The surface this binder covers is a mostly helical face of a DUF1311 domain-containing protein from Alphaproteobacteria, where nonpolar side chains lie among polar ones. The binder is a nanobody, and its starting design reaches that face with the CDR1 and CDR2 loops and a little of the framework. All structures and binding outcomes here come from computation, not measurement.

The target sequence is: MIRKILAAALVAAPLSATSVLADADLGKEDSCKYQGQVMSAVQQARLDRVPQAQVEDTIRATSPDWPANFSNAIPQLTAHVYQMKRRDLKQYDLGEVFEAQCLENWEQIQTMKKNLADN

The starting nanobody is: QVQLQESGGGLVQPGGSLRLSCAASGTSLSLNNIGWYRQAPGKERELVASIIFFINIDYAESVEGRFTISRDNVKNTLYLQMNSLKPEDTAMYYCRDYNSGSWGQGTQVTVSS

Here is the predicted structure of the unmutated complex.
Amino acid sequence: MIRKILAAALVAAPLSATSVLADADLGKEDSCKYQGQVMSAVQQARLDRVPQAQVEDTIRATSPDWPANFSNAIPQLTAHVYQMKRRDLKQYDLGEVFEAQCLENWEQIQTMKKNLADN
Amino acid sequence: QVQLQESGGGLVQPGGSLRLSCAASGTSLSLNNIGWYRQAPGKERELVASIIFFINIDYAESVEGRFTISRDNVKNTLYLQMNSLKPEDTAMYYCRDYNSGSWGQGTQVTVSS
Repeated sequence: MIRKILAAALVAAPLSATSVLADADLGKEDSCKYQGQVMSAVQQARLDRVPQAQVEDTIRATSPDWPANFSNAIPQLTAHVYQMKRRDLKQYDLGEVFEAQCLENWEQIQTMKKNLADN
Repeated sequence: QVQLQESGGGLVQPGGSLRLSCAASGTSLSLNNIGWYRQAPGKERELVASIIFFINIDYAESVEGRFTISRDNVKNTLYLQMNSLKPEDTAMYYCRDYNSGSWGQGTQVTVSS
């Protein structure tokens, strides 16, 4: 696996039409809202008894409103949600909890995302 | 009331393995930020491994590649698999639930020949 360090921030944001600057402009509130929506969709799939292996395809087929890269989290969230007790799934709104934890831990989460992208 | 009970510690030779468990009651670990800490005699308690934001795992540099944190949401239990143990891993190991701020009583790990 070859990973390139994105030096685009050091190159003074070239004038090309690439989406690098668009990602930098997505703010904490919108990012956490979308992440919550992804978790909510995974929770709903579990409540609807979608087989675990089909969750990602099922959600992507709905053409969700969030930017497409947020769907990349679906497999990991599915593994967690499909191991949860049914009581917790019925008692908590996981989308709301996930959004709140995203806001609460924003700086730490951004550091983790950067490290994973550089690997 | 949140209660955390660690187990699985013991005496082991260098290079050996142990698996620690932390059984929780009064809270659901599947929703919480949680982790393992350790404290050697005369030292401050230090973070060893954590799970935050549901699925994000972090390790102290000194244990990365040797220790594995995991969670069983059905059993409401946190685990720490410790491989390739070294004498410097000797410590009292604690689990923590960050949401309540609760700690367990700890389990002793001693790595000595």

Residues are numbered sequentially along each chain, not by an antibody scheme. Each round makes one substitution in the binder and compares the result with the baseline, the best design so far.

Q: What is the verdict on F54→I, in CDR2: a help, a hindrance or neither?

A: A predicted hindrance. F54 lies against the target's M39, H80, V97, F98 and Q101, whereas the isoleucine variant cannot be placed reliably. Isoleucine is also hydrophobic, but probably cannot fill the space of a flat ring. F54 stays.

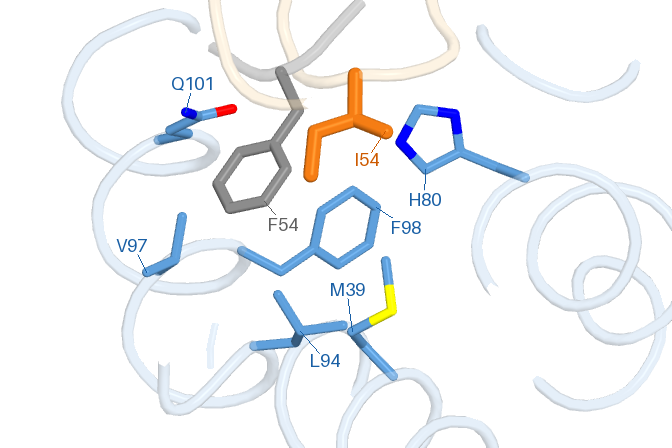
F54→I near the target's M39, H80, F98 and Q101, with the old side chain gray, the new one orange and target residues blue. Only one of the repeated predictions is pictured each time, with dashes for its possible hydrogen bonds; the description keeps to bonds found in a majority of the models.

Q: Should F54→T go into the design?

A: No; it is predicted to undermine binding. Again no dependable pose emerges. Threonine is small and partly polar, so it would likely leave much of this largely nonpolar pocket empty.

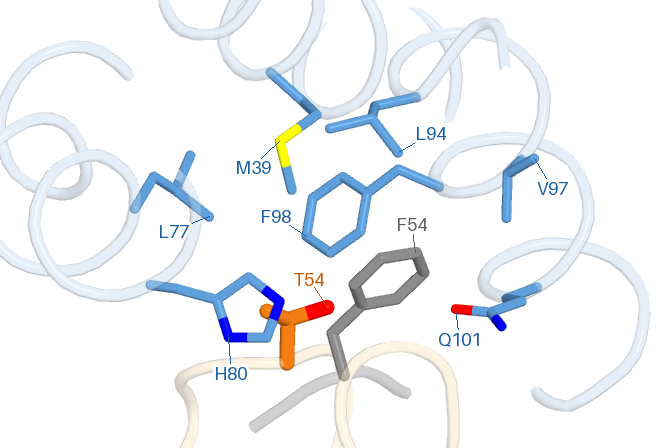
F54→T near the target's M39, H80, V97 and F98.

Q: Suppose N56→M is introduced in CDR2. What happens to binding?

A: It is predicted to improve. Asparagine rests on the target's M112; methionine reaches I109 as well, and a flexible nonpolar chain plausibly suits these greasy neighbours better than an amide. Elsewhere, the binder's L31 picks up the target's M84 and L94, and F54 also gains L94. M56 joins the baseline.

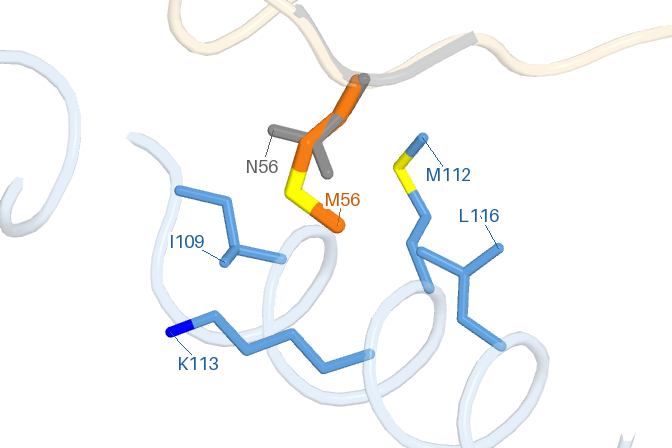
N56→M beside the target's I109 and M112.

Q: What is the effect of D58→V, in CDR2?

A: Neutral, by prediction. Aspartate leans on the target's M112, while valine only grazes Q108, and the binder's I52 loses M112 too. These contacts seem to matter little, and D58 remains.

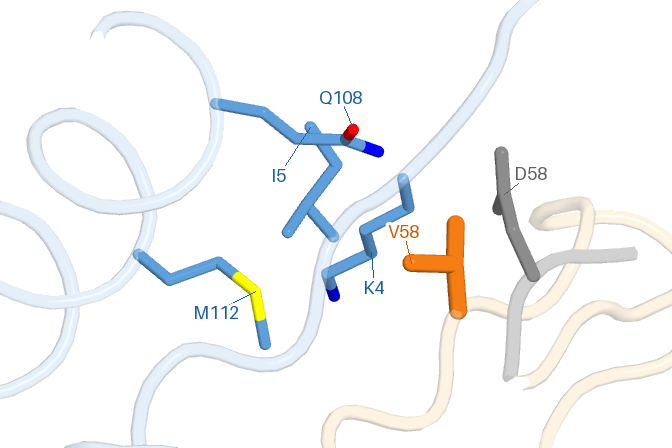
D58→V near the target's Q108 and M112.

Q: Does F54→L help, hinder or do neither?

A: It hinders predicted binding severely. Leucine keeps the target's H80, F98 and Q101 and makes a backbone hydrogen bond to Q101, but lets go of M39, L94 and V97. The pose moves, and the binder's L31 loses M84. Hydrophobicity alone apparently cannot replace the ring's reach.

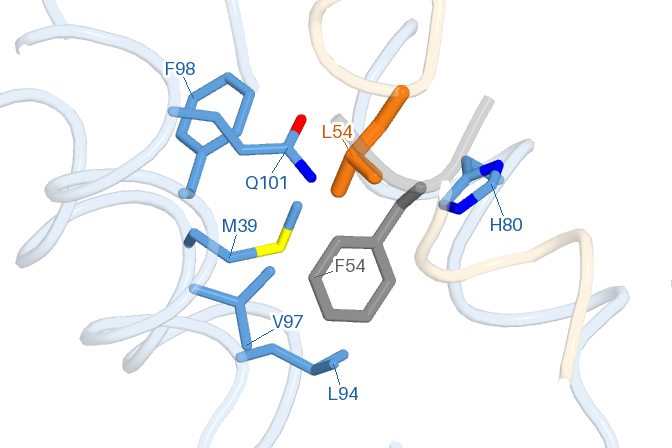
F54→L among the target's M39, H80, L94, V97, F98 and Q101.

Q: Should the neighbouring substitution F53→M be adopted?

A: It is optional; predicted binding is about the same. Methionine preserves the packing on the target's F98, Q101, C102 and I109, dropping Q35. Elsewhere, a hydrogen bond from the framework's N73 to the backbone of the target's H80 appears, and the binder's L31 loses L94. A ring seems dispensable here, though the baseline keeps F53.

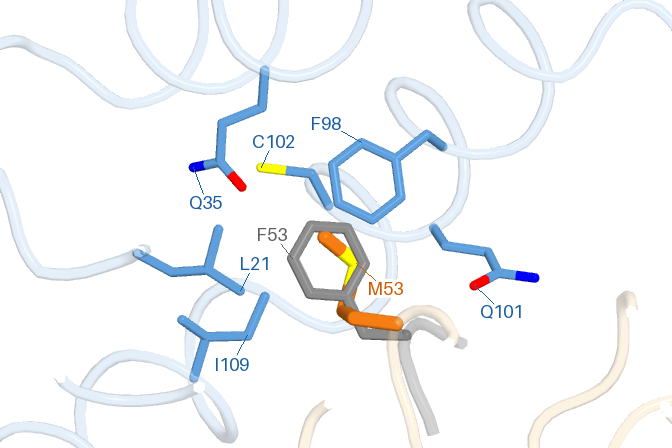
F53→M beside the target's Q35, F98, C102 and I109.

Q: Suppose I55→W is made in CDR2. How does binding respond?

A: It is expected to weaken sharply. Isoleucine sits against the target's Q76 and H80, and with tryptophan there is no trustworthy pose. The double ring may be too bulky to lie against that helix. I55 stays.

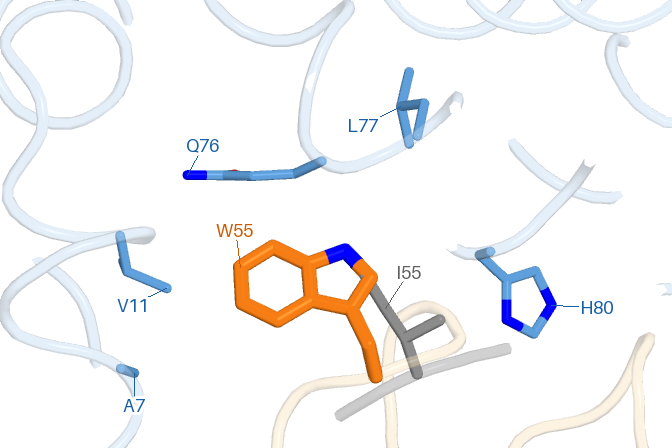
I55→W near the target's Q76, L77 and H80.

Q: What, does I52→K in CDR2 do to binding?

A: Neutral is the prediction. Isoleucine contacts the target's Q108 and M112, whereas lysine lies against N105. The binder's M56 gains N105 and Q108, which may compensate, and its F53 loses Q35. The position tolerates a charge, but I52 is retained.

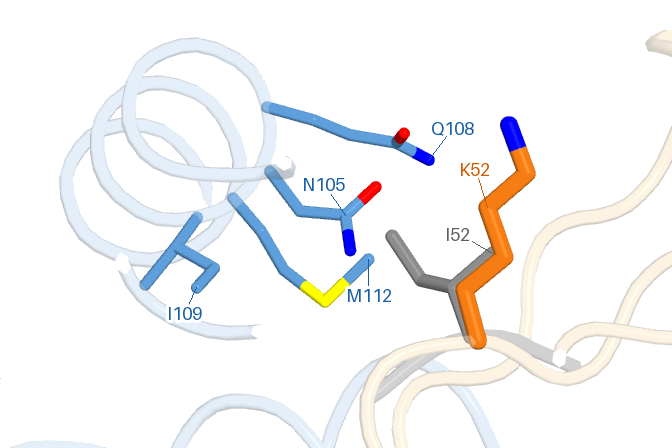
I52→K near the target's N105, Q108 and M112.

Q: What is the verdict on N33→R, in CDR1?

A: A large predicted hindrance. Asparagine only brushes the target's Q101 and N105, yet arginine leaves the binder without a credible pose. A long, charged side chain may not fit here, so the baseline stands.

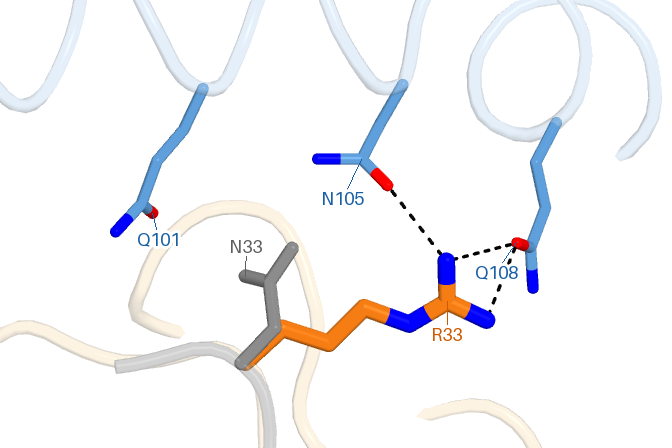
N33→R near the target's Q101, N105 and Q108.

Q: Should F53→Q go into the design?

A: Yes; it is predicted to boost binding. Like the ring, glutamine packs against the target's F98, Q101, C102 and I109. It also hydrogen-bonds to Q35 and to the backbone of F98, while its own backbone bonds to Q101. Some packing changes nearby, and the binder's N73 bonds to the backbone of the target's H80. Methionine offers similar packing without benefit, so glutamine's hydrogen bonds are the likely advantage. Q53 enters the baseline.

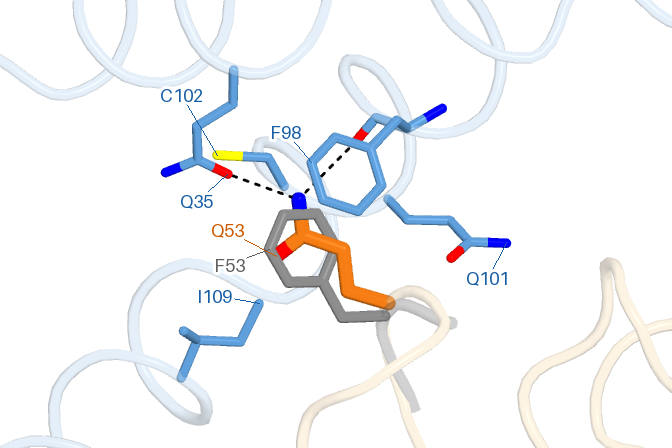
F53→Q among the target's Q35, F98, Q101, C102 and I109.

Q: Suppose I57→T is introduced in CDR2. What follows?

A: Little change in predicted binding. Both side chains barely reach the target's M112, so a more polar residue presumably has little to gain or lose. I57 is kept.

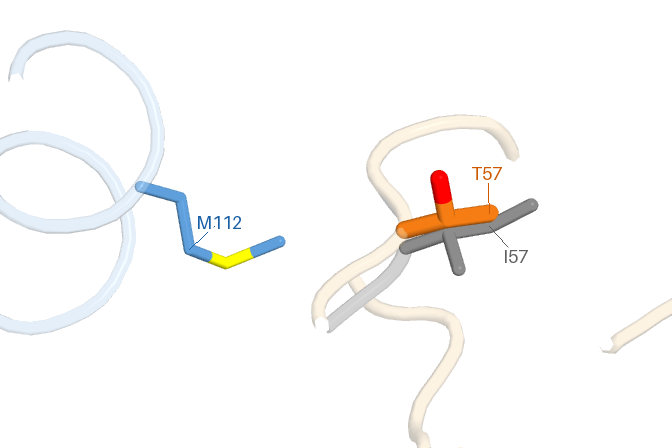
I57→T near the target's M112.

Q: What is the effect of N33→Q?

A: Neutral, as computed. The slightly longer amide turns glancing contacts into packing on the target's Q101 and a hydrogen bond to N105. However, the binder's I52 loses I109 and M112, perhaps cancelling the gain. N33 remains.

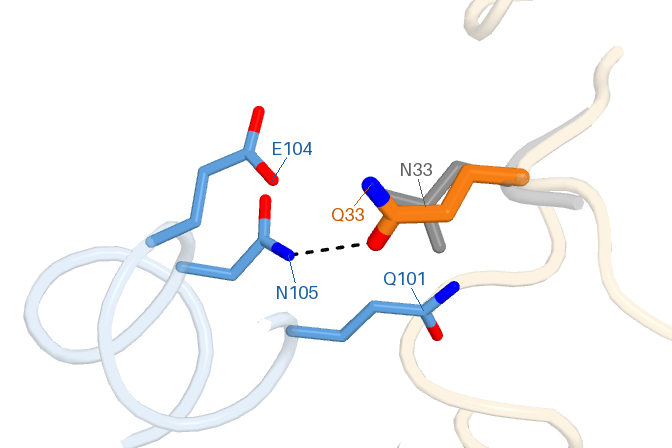
N33→Q beside the target's Q101 and N105.

Q: Is L31→V, in CDR1, a help, a hindrance or neither?

A: A predicted help. Valine keeps leucine's contact with the target's Y92 and its backbone hydrogen bond to Q101, but gives up M84, D88 and L94. The gains lie elsewhere: the binder's S28 meets Y92, its I57 meets V11, and its N73 hydrogen-bonds to Q83. The smaller side chain may let the whole nanobody settle better. V31 joins the baseline.

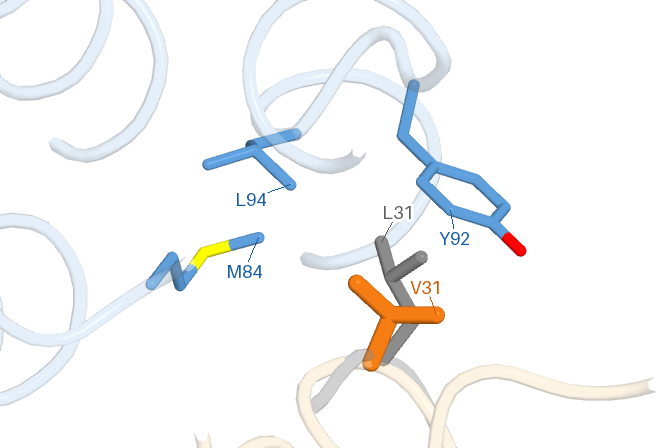
L31→V near the target's M84, Y92 and L94, with the old binder laid onto the new pose.

Q: Should F54→W be adopted?

A: No; it is predicted to undermine binding badly. Tryptophan touches all of phenylalanine's partners on the target and adds a hydrogen bond to Q101. But the pose changes, and despite some new contacts, the binder's Q53 loses its bonds to Q35 and Q101, and its I57 leaves V11. With smaller residues also faring worse, the pocket appears sized for phenylalanine.

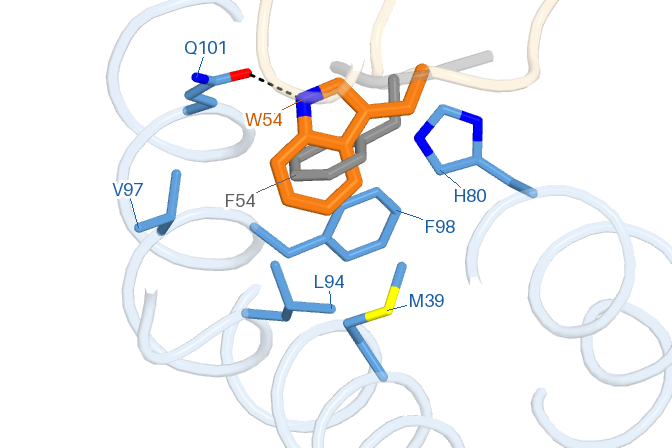
F54→W among the target's M39, H80, L94, V97, F98 and Q101.

Q: Suppose S30→N is made in CDR1. What happens?

A: Predicted binding weakens greatly. Asparagine retains serine's backbone hydrogen bond to the target's H80 and its packing on M84, and adds a bond to D88. Yet the nanobody shifts, pulling its N73 from its bond with Q83 and contact with M84, and its I57 from V11. The extra bond probably costs too much in fit, and S30 stays.

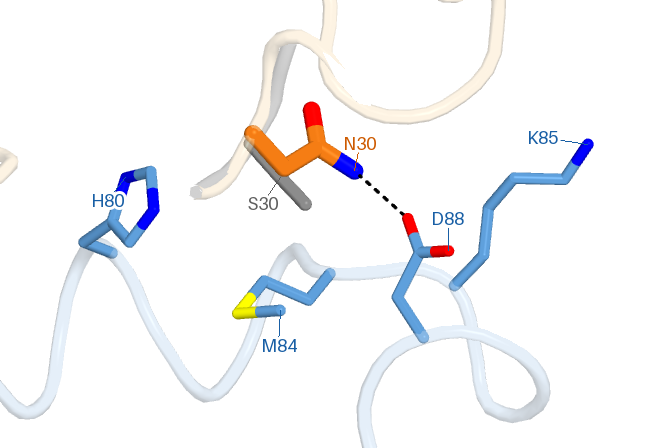
S30→N beside the target's H80, M84 and D88.

Q: What, is the effect of N32→R, in CDR1?

A: Negative, by prediction. Both residues merely skim the target's Q101, so local contacts do not explain it. The pose moves: the binder's I55 gains Q76, but its I57 loses V11 and its N73 no longer bonds to Q83. The baseline keeps N32.

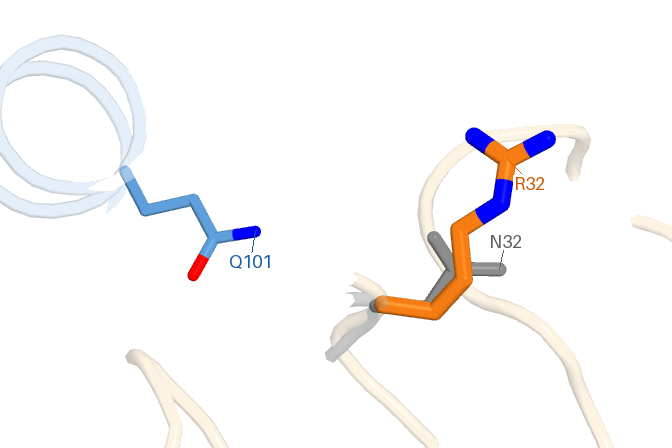
N32→R near the target's Q101.

Q: What is the verdict on N33→W?

A: A serious hindrance to predicted binding. Tryptophan presses on the target's N105, which asparagine hardly reaches, and the nanobody is repositioned. New contacts form, but the binder's I52, F54 and M56 lose the target's M112, Q101 and L21, respectively. Taken with arginine and glutamine, this suggests room for an amide but little more. N33 stays.

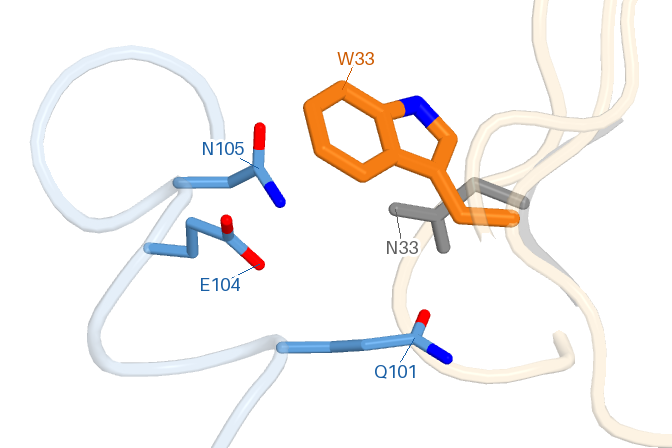
N33→W beside the target's Q101, E104 and N105.

Q: Should S28→G, in CDR1, go into the design?

A: No; it is predicted to weaken binding drastically. Serine hydrogen-bonds to the target's D88 and rests on Y92, while the glycine variant has no reliable pose. Losing the hydroxyl probably removes an anchor, and glycine may also loosen the loop. S28 stays.

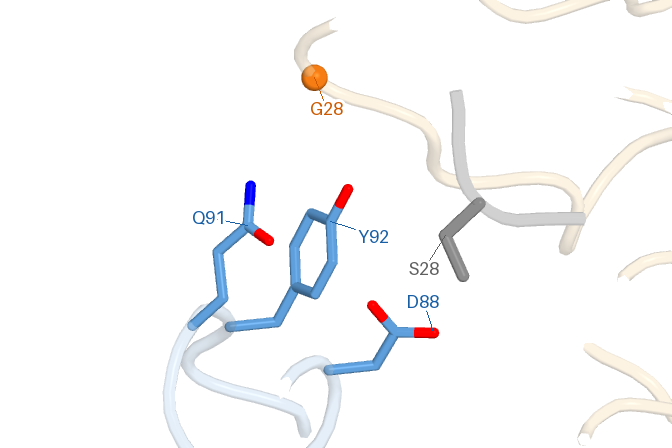
S28→G near the target's D88 and Y92, with the variant laid onto the earlier design's pose.

The best design carries L31→V, F53→Q and N56→M. It is predicted to bind far better than the start, with a confidently modelled interface.

Its sequence is: QVQLQESGGGLVQPGGSLRLSCAASGTSLSVNNIGWYRQAPGKERELVASIIQFIMIDYAESVEGRFTISRDNVKNTLYLQMNSLKPEDTAMYYCRDYNSGSWGQGTQVTVSS

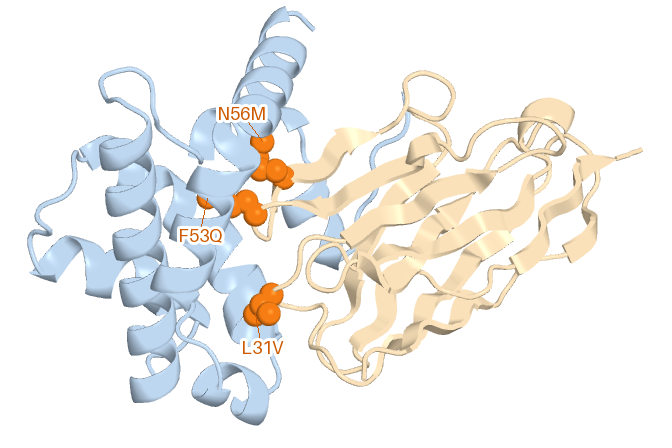
The final complex, with the target pale blue, the binder pale orange and side chains that differ from the start as orange spheres.

For this target, the predictions favor phenylalanine at binder position 54, filling the pocket of M39, H80, L94, V97, F98 and Q101. Beside it, they favor glutamine at 53 to bond with the target's Q35 and F98 backbone, and nonpolar methionine at 56, which ends up against A17, L21 and M112. In CDR1 they favor small side chains: serine at 28 for the target's D88, serine at 30 by H80 and M84, and valine at 31 against Y92. The framework's R71 and N73, never varied, add hydrogen bonds to the target's H80, with N73 also bonding to Q83.

Binder positions 52, 57 and 58 tolerate the changes tried. The predictions argue against smaller or larger residues at 54, tryptophan at 33 or 55, arginine at 32 or 33, asparagine at 30 and glycine at 28. Above all, they favor preserving the fit of the whole interface over adding a local contact that displaces it.